Tuning a minibinder against an enolase superfamily enzyme

The target is an enolase superfamily enzyme from Actinomycetes, related to L-alanine-DL-glutamate epimerase, and the binder is a helical protein of 78 residues. Every structure and binding effect described here comes from computation, and none has been measured in a laboratory.

Target sequence: MPSPHIDRVDVAVYTVPTAGPEADGTLQWDATTAVVVHAYADGITGLGWTYSSPAAATIIAAHLRDVVVGRDVTDIPGTVEAMTQACRNYGTRGLVAQAISAVDIALWDLRARLQEMSLTVLFGACRSTVPIYGSGGFTNLDDDELAEQVDEWRDAGCAAMKIKIGQCWGHEYDRDLVRVNRLRDLAGDGVELMVDANGGYSTGQARRVGAALDHLAVTWFEEPVSSDDIEGLAAVRSAVRCDVAAGEYIADRYEARRLAPVVDCLQLDVTRCGGYSGWLAAANIAAAHNLDVSAHCAPALHVPVAATIPRLRHLEYFIDHVRLEAELFTGVPIPDDGQLRADTANYGHGMTLSADAEKYREECAR

Starting design: NDDNEDFINLIEALLERAQERYARRARSRSSSSSSELEEEEDFIEFLAALLEKMRNSSDDDDYEEAREEFREYLRRHF

Structure prediction before any mutation:
Amino acid sequence: MPSPHIDRVDVAVYTVPTAGPEADGTLQWDATTAVVVHAYADGITGLGWTYSSPAAATIIAAHLRDVVVGRDVTDIPGTVEAMTQACRNYGTRGLVAQAISAVDIALWDLRARLQEMSLTVLFGACRSTVPIYGSGGFTNLDDDELAEQVDEWRDAGCAAMKIKIGQCWGHEYDRDLVRVNRLRDLAGDGVELMVDANGGYSTGQARRVGAALDHLAVTWFEEPVSSDDIEGLAAVRSAVRCDVAAGEYIADRYEARRLAPVVDCLQLDVTRCGGYSGWLAAANIAAAHNLDVSAHCAPALHVPVAATIPRLRHLEYFIDHVRLEAELFTGVPIPDDGQLRADTANYGHGMTLSADAEKYREECAR
Amino acid sequence: NDDNEDFINLIEALLERAQERYARRARSRSSSSSSELEEEEDFIEFLAALLEKMRNSSDDDDYEEAREEFREYLRRHF
């Protein structure tokens, strides 16, 4: 009997309001959208998702589904290539990469469930737990709201905490520094402080802020300038003592290669980089540069692939996605003393869509 | 106001940390040059003067000037 073939791919869109408005230095939002994929073979279902717009669901329905259906479940590399080729004329990064990532995750989950293995075992984990860091600290929080987040991260066992900076496109960086100083007071001297500017500064602004961050003992300066500005990242990295990090927008191995020489830690996001397939390719590039790797957002999806990284730094425990994943899915990992456990008992990644997710479902995709 | 007090607290923290860095560098035989010590000393003197200006004022315009002086110092020196 030949290997199982994919017989159906379904897509649905879920939009979850945030608890209140959220902001960084350059954007604000009040809802988060998950595009959820189910892939089917031999009565088994695989689950994947990305955090994107409903447009990614349209890409899956219009351009990816027919490419994937009928393919051998075990030939994920060929299926990824076929999806990429189908989208060549539309561009294969951005929304297309997010759509492909959701499908890829579902296909790996499907394959692992058909083989009666966890993804942790299938990918070959080198660790049983992955460390997390607390992440949120939106620029629109007041002092009491920030203090509440710090308490939650402390209760989860986080040894590192990250807030957003880059307010007003970097024009008010003295306010950014005030917030960093507040975080130090709340967290204490034993906690690693991290900041994320989301590309909000110019190179000159980032150097000046970085000098003050170094005095405040900050150890991680994420996307101080746009990650499209390779020369700007290199210039900031050479000027500051804290680690410079970037990579949340990496959509393929070529972008990973371009970014690796100019950062101190490479970030990767399975919901954007081509799924688990994209992560495994990009992680090998990071290894060739002797870089630490950190997982960006989507903590529940990252555990099995983060567990494969010998030079893993940590996994982002992003407050918005933590809340959203608990609302949409069953089986999400729960932190124990600042760690998430790599699941070896359940098949796939161990998660399923919750019946409670229906209340967030949009009517736009099938 | 509370925003002005938070800025004072930042300048106090930076000053304390700069003084600690200066003391560490002054003791270290392997990592500091006279140029690096001089730059840190200039920063310490600037922060102390800025702090004194703010502590001696109750005028919101003086605090706004202090914020601009801080940003200008960083622009010129970093």
């Amino acid at each position: 009997m030949p290997s199982p073939h994919i017989d159906r791919v379904d897509v649905a869109v879920y939009t979850v309001p945030t608890a209140g408005p959220e902001a960084d230095g350059t954007l604000q939002w009040d809802a988060t959208t998950a595009v959820v994929v189910h892939a089917y073979a031999d009565g088994i279902t695989g689950l994947g998702w990305t955090y994107s717009s409903p447009a990614a669901a349209t890409i899956i329905a219009a351009h990816l589904r027919d490419v994937v259906v009928g393919r051998d479940v075990t030939d994920i590399p060929g299926t990824v290539e076929a999806m990429t080729q189908a989208c060549r004329n539309y561009g294969t990064r951005g929304l297309v990469a997010q759509a492909i990532s959701a499908v890829d995750i579902a296909l790996w989950d499907l394959r692992a469930r058909l083989q009666e293995m966890s993804l942790t075992v299938l990918f070959g984990a080198c660790r049983s737990t992955v460390p997390i860091y607390g992440s949120g600290g939106f620029t629109n929080l007041d002092d009491d709201e920030l203090a509440e987040q710090v308490d939650e991260w402390r209760d989860a066992g986080c040894a590192a905490m990250k807030i957003k900076i880059g307010q007003c496109w970097g024009h008010e960086y003295d306010r950014d520094l005030v917030r960093v100083n507040r975080l130090r007071d709340l967290a204490g001297d034993g906690v690693e402080l991290m900041v994320d500017a989301n590309g909000g500064y110019s190179t000159g602004q980032a150097r000046r802020v970085g000098a003050a961050l170094d005095h405040l003992a900050v150890t991680w300066f994420e996307e101080p300038v746009s990650s499209d500005d390779i020369e700007g990242l290199a210039a900031v990295r050479s000027a500051v003592r804290c680690d410079v990090a970037a990579g949340e927008y990496i959509a393929d191995r070529y972008e990973a290669r371009r970014l690796a020489p100019v950062v101190d830690c490479l970030q990767l996001d399975v919901t954007r980089c081509g799924g688990y397939s994209g992560w495994l390719a990009a992680a090998n590039i990071a290894a060739a540069h002797n870089l630490d790797v950190s997982a960006h957002c989507a903590p529940a999806l990252h555990v099995p692939v983060a567990a494969t990284i010998p030079r893993l730094r940590h996994l982002e425990y992003f407050i918005d996605h933590v809340r959203l994943e608990a609302e949409l899915f069953t089986g999400v990992p729960i932190p124990d003393d600042g760690q998430l456990r790599a699941d070896t008992a359940n098949y796939g990644h161990g998660m399923t869509l919750s019946a409670d997710a229906e209340k967030y479902r949009e009517e736009c995709a099938r | 106001n509370d925003d002005n007090e938070d800025f004072i607290n930042l300048i106090e923290a930076l000053l304390e940390r700069a003084q600690e860095r200066y003391a560490r560098r002054a003791r270290s035989r392997s990592s500091s040059s006279s140029s690096e010590l001089e730059e840190e000393e200039d920063f310490i003197e600037f922060l102390a003067a800025l702090l004194e200006k703010m502590r001696n004022s109750s005028d919101d315009d003086d605090y706004e000037e202090a914020r601009e002086e801080f940003r200008e110092y960083l622009r010129r020196h970093f």

The starting design rests its three helices against a mostly helical patch of the target. In the first helix, L10 lies against target L177, V178, N181 and L216, while L14 also touches L216. Binder R17 and R21 join E40 and F43 of the second helix around target H215. The third helix runs past target Y173, D174 and R208, and the terminal F78 reaches target R207, R208 and A211. Each mutant is compared with the working design, meaning the best one so far.

1. What happens with F7I/L10I/R21N? Binder F7 grazes target D174 and V178, L10 sits in the largely nonpolar patch around L177, and R21 hydrogen-bonds to H215. The mutant is predicted to bind far more weakly and is set aside. No reliable pose emerges, so its contacts cannot be read. Isoleucine branches close to the backbone and may fit poorly where leucine sat, but any of the three mutations could be responsible.

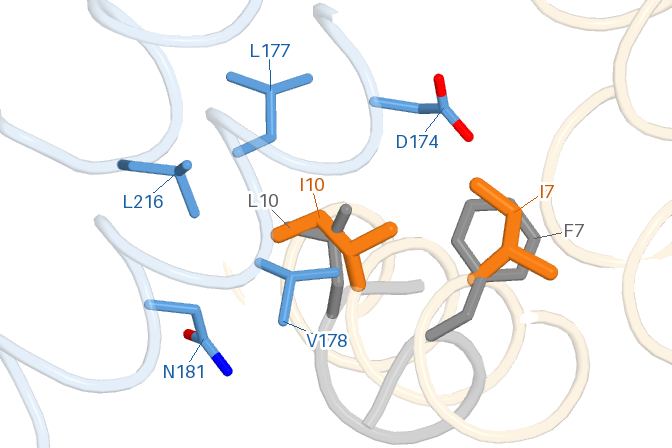
L10I and F7I beside target D174, L177, V178, N181 and L216, with old side chains in gray, new ones in orange and target residues in blue. Dashes in these pictures mark polar contacts in a single prediction; the text goes by what most predictions agree on, which may be fewer bonds.

2. How does R25E/F43R/R67I fare? Binder R25 is near the similarly charged target R241, F43 leans on H215, and R67 makes a salt bridge with D174. The modelled interface deteriorates sharply, and the working design stands. R43 still touches H215, but E25 and I67 find no lasting partner. Binder F78 gains contact with target A212 and H215, while R17 loses both H215 and its salt bridge to D189. Giving up the aromatic ring and the D174 pairing could each contribute.

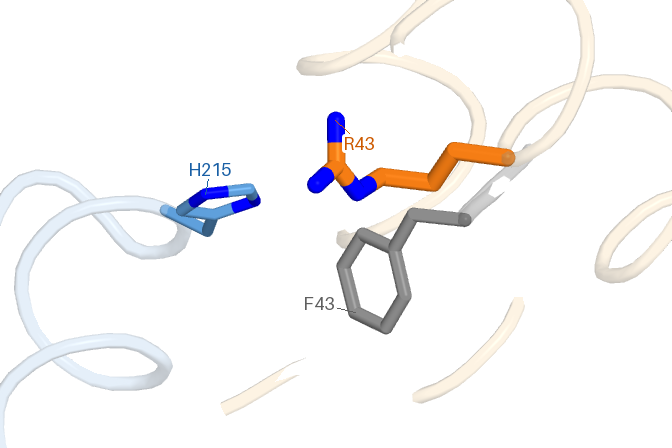
F43R next to target H215.

3. Does the charge reversal R21E matter? Binder R21 rests on and hydrogen-bonds to target H215, close to the positive R241. Predicted binding is about the same, so the mutation is not kept. E21 forms a salt bridge with R241 but gives up the H215 contacts, and the gain and loss may simply cancel.

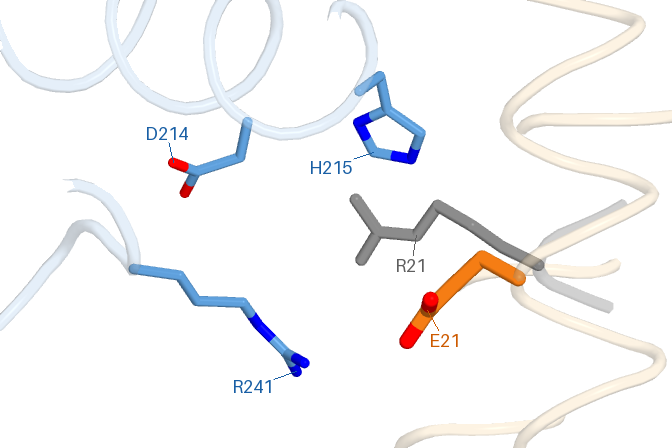
R21E with target D214, H215 and R241.

4. What does F43L do? Binder F43 sets its ring against target H215. This mutation is expected to hurt, and phenylalanine stays. L43 only brushes H215, and although binder L14 now reaches that histidine, R17 loses it along with the D189 salt bridge. Being hydrophobic is apparently not enough here, and the reach and flat face of phenylalanine probably suit the histidine better.

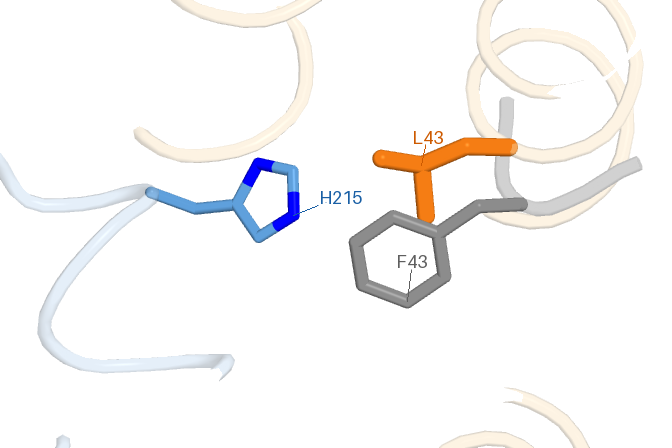
F43L beside target H215.

5. What comes of exchanging one positive residue for another in R71K? Binder R71 touches target Y173, shares a backbone hydrogen bond with it and forms a salt bridge with D174. The mutant is predicted to bind more tightly and becomes the working design. K71 retains all these interactions and also packs against D174, a contact that binder F70 loses, while L14 picks up target A212. Lysine's slimmer tip may settle more easily here while supplying the same charge.

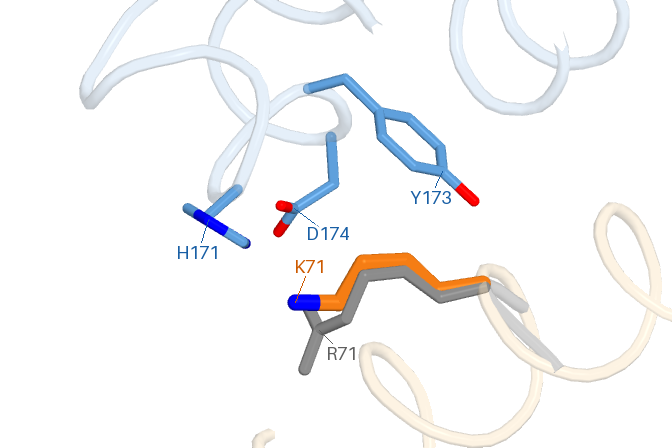
R71K near target H171, Y173 and D174.

6. Does lengthening an acidic side chain with D3E make a difference? Binder D3 has no consistent contact with the target. The modelled interface is essentially unchanged, and the mutation is left out. E3 just reaches target R175, presumably too fleetingly to count.

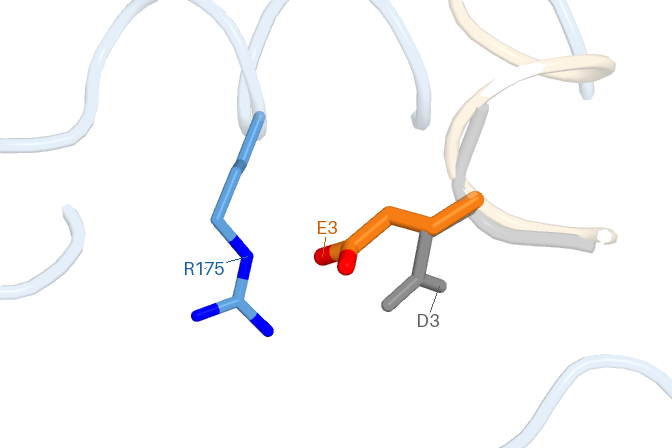
D3E and target R175.

7. How does the design respond to E40Y/F43N/K71S? Binder E40 hydrogen-bonds to target H215, F43 lies against the same residue, and K71 engages Y173 and D174. Much weaker binding is predicted, so none of these mutations is retained. The mutant has no dependable pose. It alters the H215 contacts and removes a charge facing D174 at the same time, which plausibly loosens separate parts of the interface, though their shares are unknown.

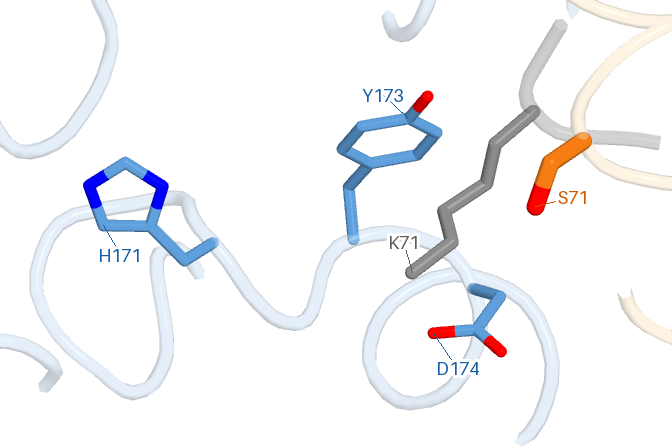
K71S with target H171, Y173 and D174.

8. What about F7E/F43Y/F78P? Binder F7 lightly touches target D174 and V178, F43 meets H215, and F78 rests on R208 and A211 with a backbone hydrogen bond to R207. The combination is expected to hurt badly and is dropped. Its placement on the target is too uncertain to describe. Glutamate could be repelled by D174, and proline lacks the broad surface of phenylalanine, but neither idea is tested alone.

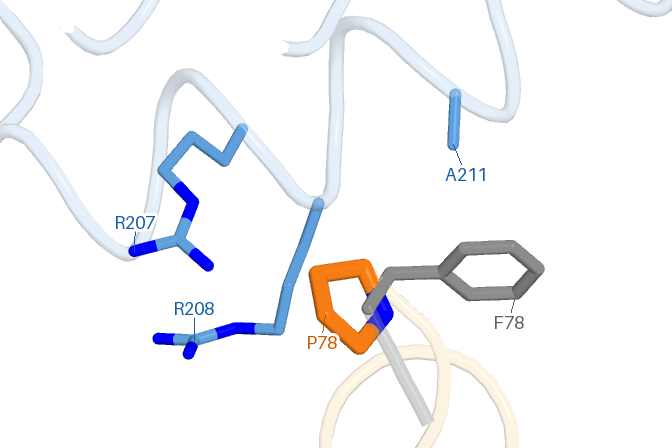
F78P beside target R207, R208 and A211.

9. Where does R17T/F43Y/K71M lead? Binder R17 touches target H215 and L216 and pairs with D189, F43 also touches H215, and K71 pairs with D174. The modelled interface deteriorates greatly, leaving the working design as it is. No convincing pose is found. Threonine and methionine cannot form those salt bridges, which may explain the result. F43Y has now appeared in two poor mutants, but always with other mutations, so its own effect remains open.

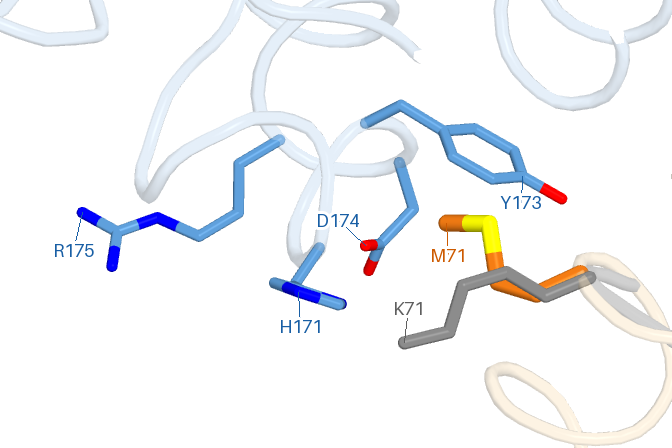
K71M laid onto the earlier design's pose, with target H171, Y173, D174 and R175.

10. What does a larger side chain do in L74F? Binder L74 lies against target R208. The mutant is predicted to bind more weakly, so leucine remains. F74 keeps R208 and adds A211 and A212, but binder L14 shifts from A212 to H215, R17 comes away from H215, and E40 loses its hydrogen bond there. The bulkier ring seems to buy local contact by disturbing the fit elsewhere.

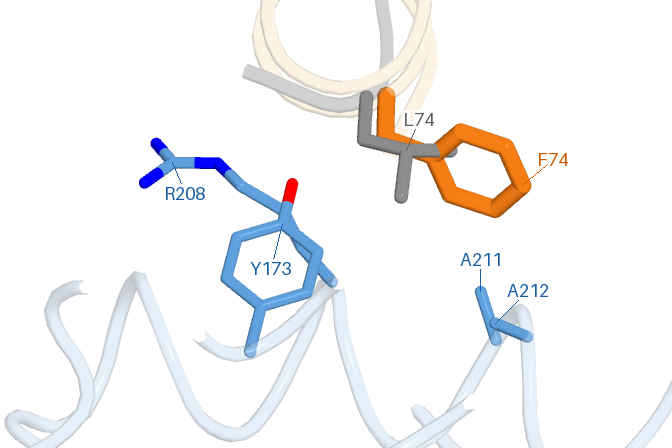
L74F among target Y173, R208, A211 and A212.

11. What is the effect of D3E/D6G/N9S? Binder D3 has no regular partner, and N9 skims target N181. D6 touches V178 and pairs with R182, but also sits near the negative D143. The modelled interface improves, and all three mutations enter the working design. E3 now forms a salt bridge with target R175, G6 hardly contacts V178, and S9 hydrogen-bonds to N181. Since D3E alone made no difference, the gain probably needs one or both of the others. Removing D6 may ease repulsion and let the helix settle, despite the lost R182 pairing.

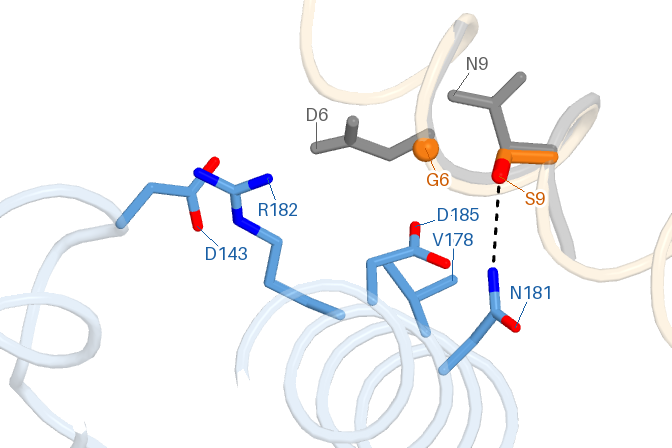
D6G and N9S with target D143, V178, N181, R182 and D185.

12. How does A13T/R21I/R75H turn out? Binder A13 makes only glancing contact with target N181 and L216, R21 touches H215 near R241, and R75 lies on R208. These mutations together are expected to help, and they are carried forward. T13 packs against N181 and L216 and hydrogen-bonds to N181, I21 keeps the H215 contact, and H75 adds a hydrogen bond to R208. Binder R17 loses contact with L216. Threonine's hydroxyl and methyl groups appear well matched to its polar and nonpolar neighbors, and the other mutations remove positive charge near target arginines. No one mutation can be credited.

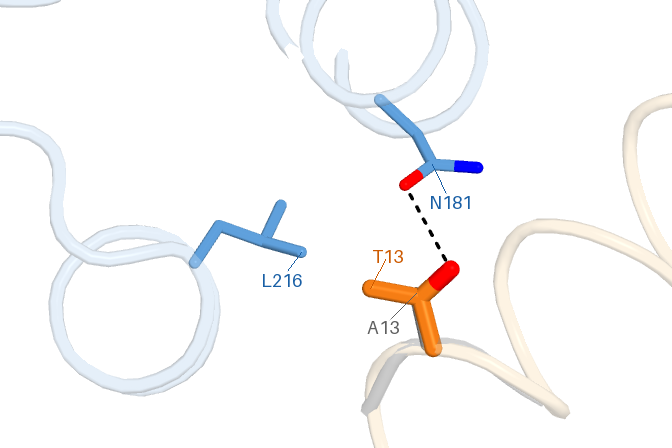
A13T beside target N181 and L216.

13. What follows from E3A/R17Y/L74A? Binder E3 pairs with target R175, R17 touches H215 near the positive R184, and L74 contacts Y173 and R208. The mutant is predicted to bind far more weakly and is not adopted. Y17 lies against both H215 and L216, but A3 loses the salt bridge and A74 retains only R208. Those losses may outweigh any benefit from tyrosine, although tyrosine could itself be part of the problem.

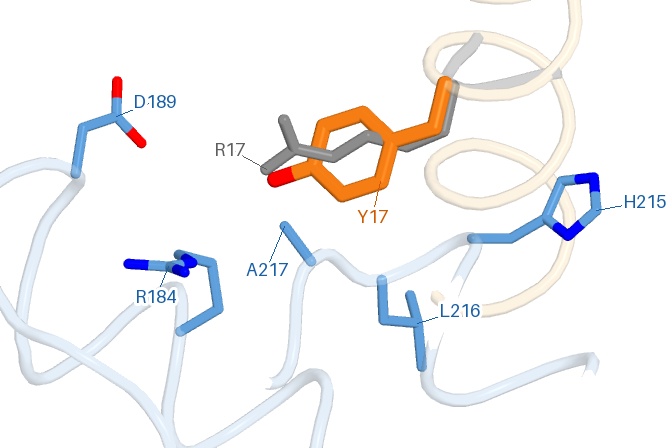
R17Y with target R184, D189, H215, L216 and A217.

The best design overall comes from mutant 12 and carries D3E/D6G/N9S/A13T/R21I/R71K/R75H. It is predicted to bind far more tightly than the starting design, and its interface is modelled with confidence.

Final design: NDENEGFISLIETLLERAQEIYARRARSRSSSSSSELEEEEDFIEFLAALLEKMRNSSDDDDYEEAREEFKEYLHRHF

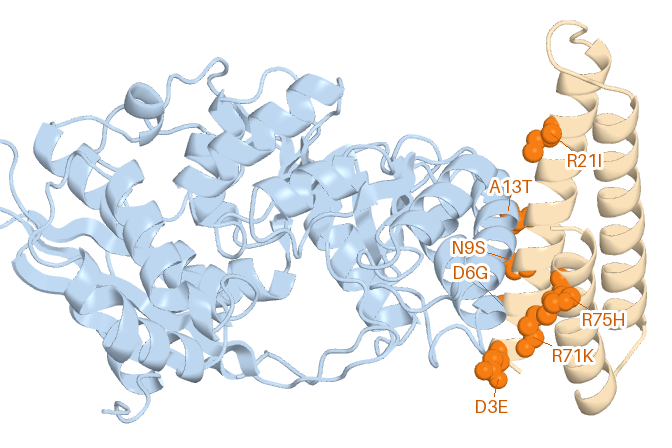
The whole final complex, with the target in pale blue, the binder in pale orange and side chains that differ from the start as orange spheres.

For this target, the predictions favor a nonpolar center bordered by well-placed polar groups. In the best design, binder F7, L10, L14 and F70 cover target L177, V178 and L216, and the small hydroxyl-bearing S9 and T13 bond to N181. Target H215 is surrounded by binder R17, I21, E40 and F43, while H75 and F78 meet R208. Binder E3 faces target R175, and R67 and K71 face D174.

The clearest preferences, each shown by a single mutation, are for lysine over arginine at binder position 71, phenylalanine over leucine at 43, and leucine over phenylalanine at 74. With less certainty, because the mutations came in groups, the predictions favor dropping the acid at position 6 and the arginines at 21 and 75. They argue against stripping the positive charges opposite target D174, and against added bulk that disrupts the contacts around H215. A new salt bridge or extra packing is no gain in itself if the rest of the interface pays for it.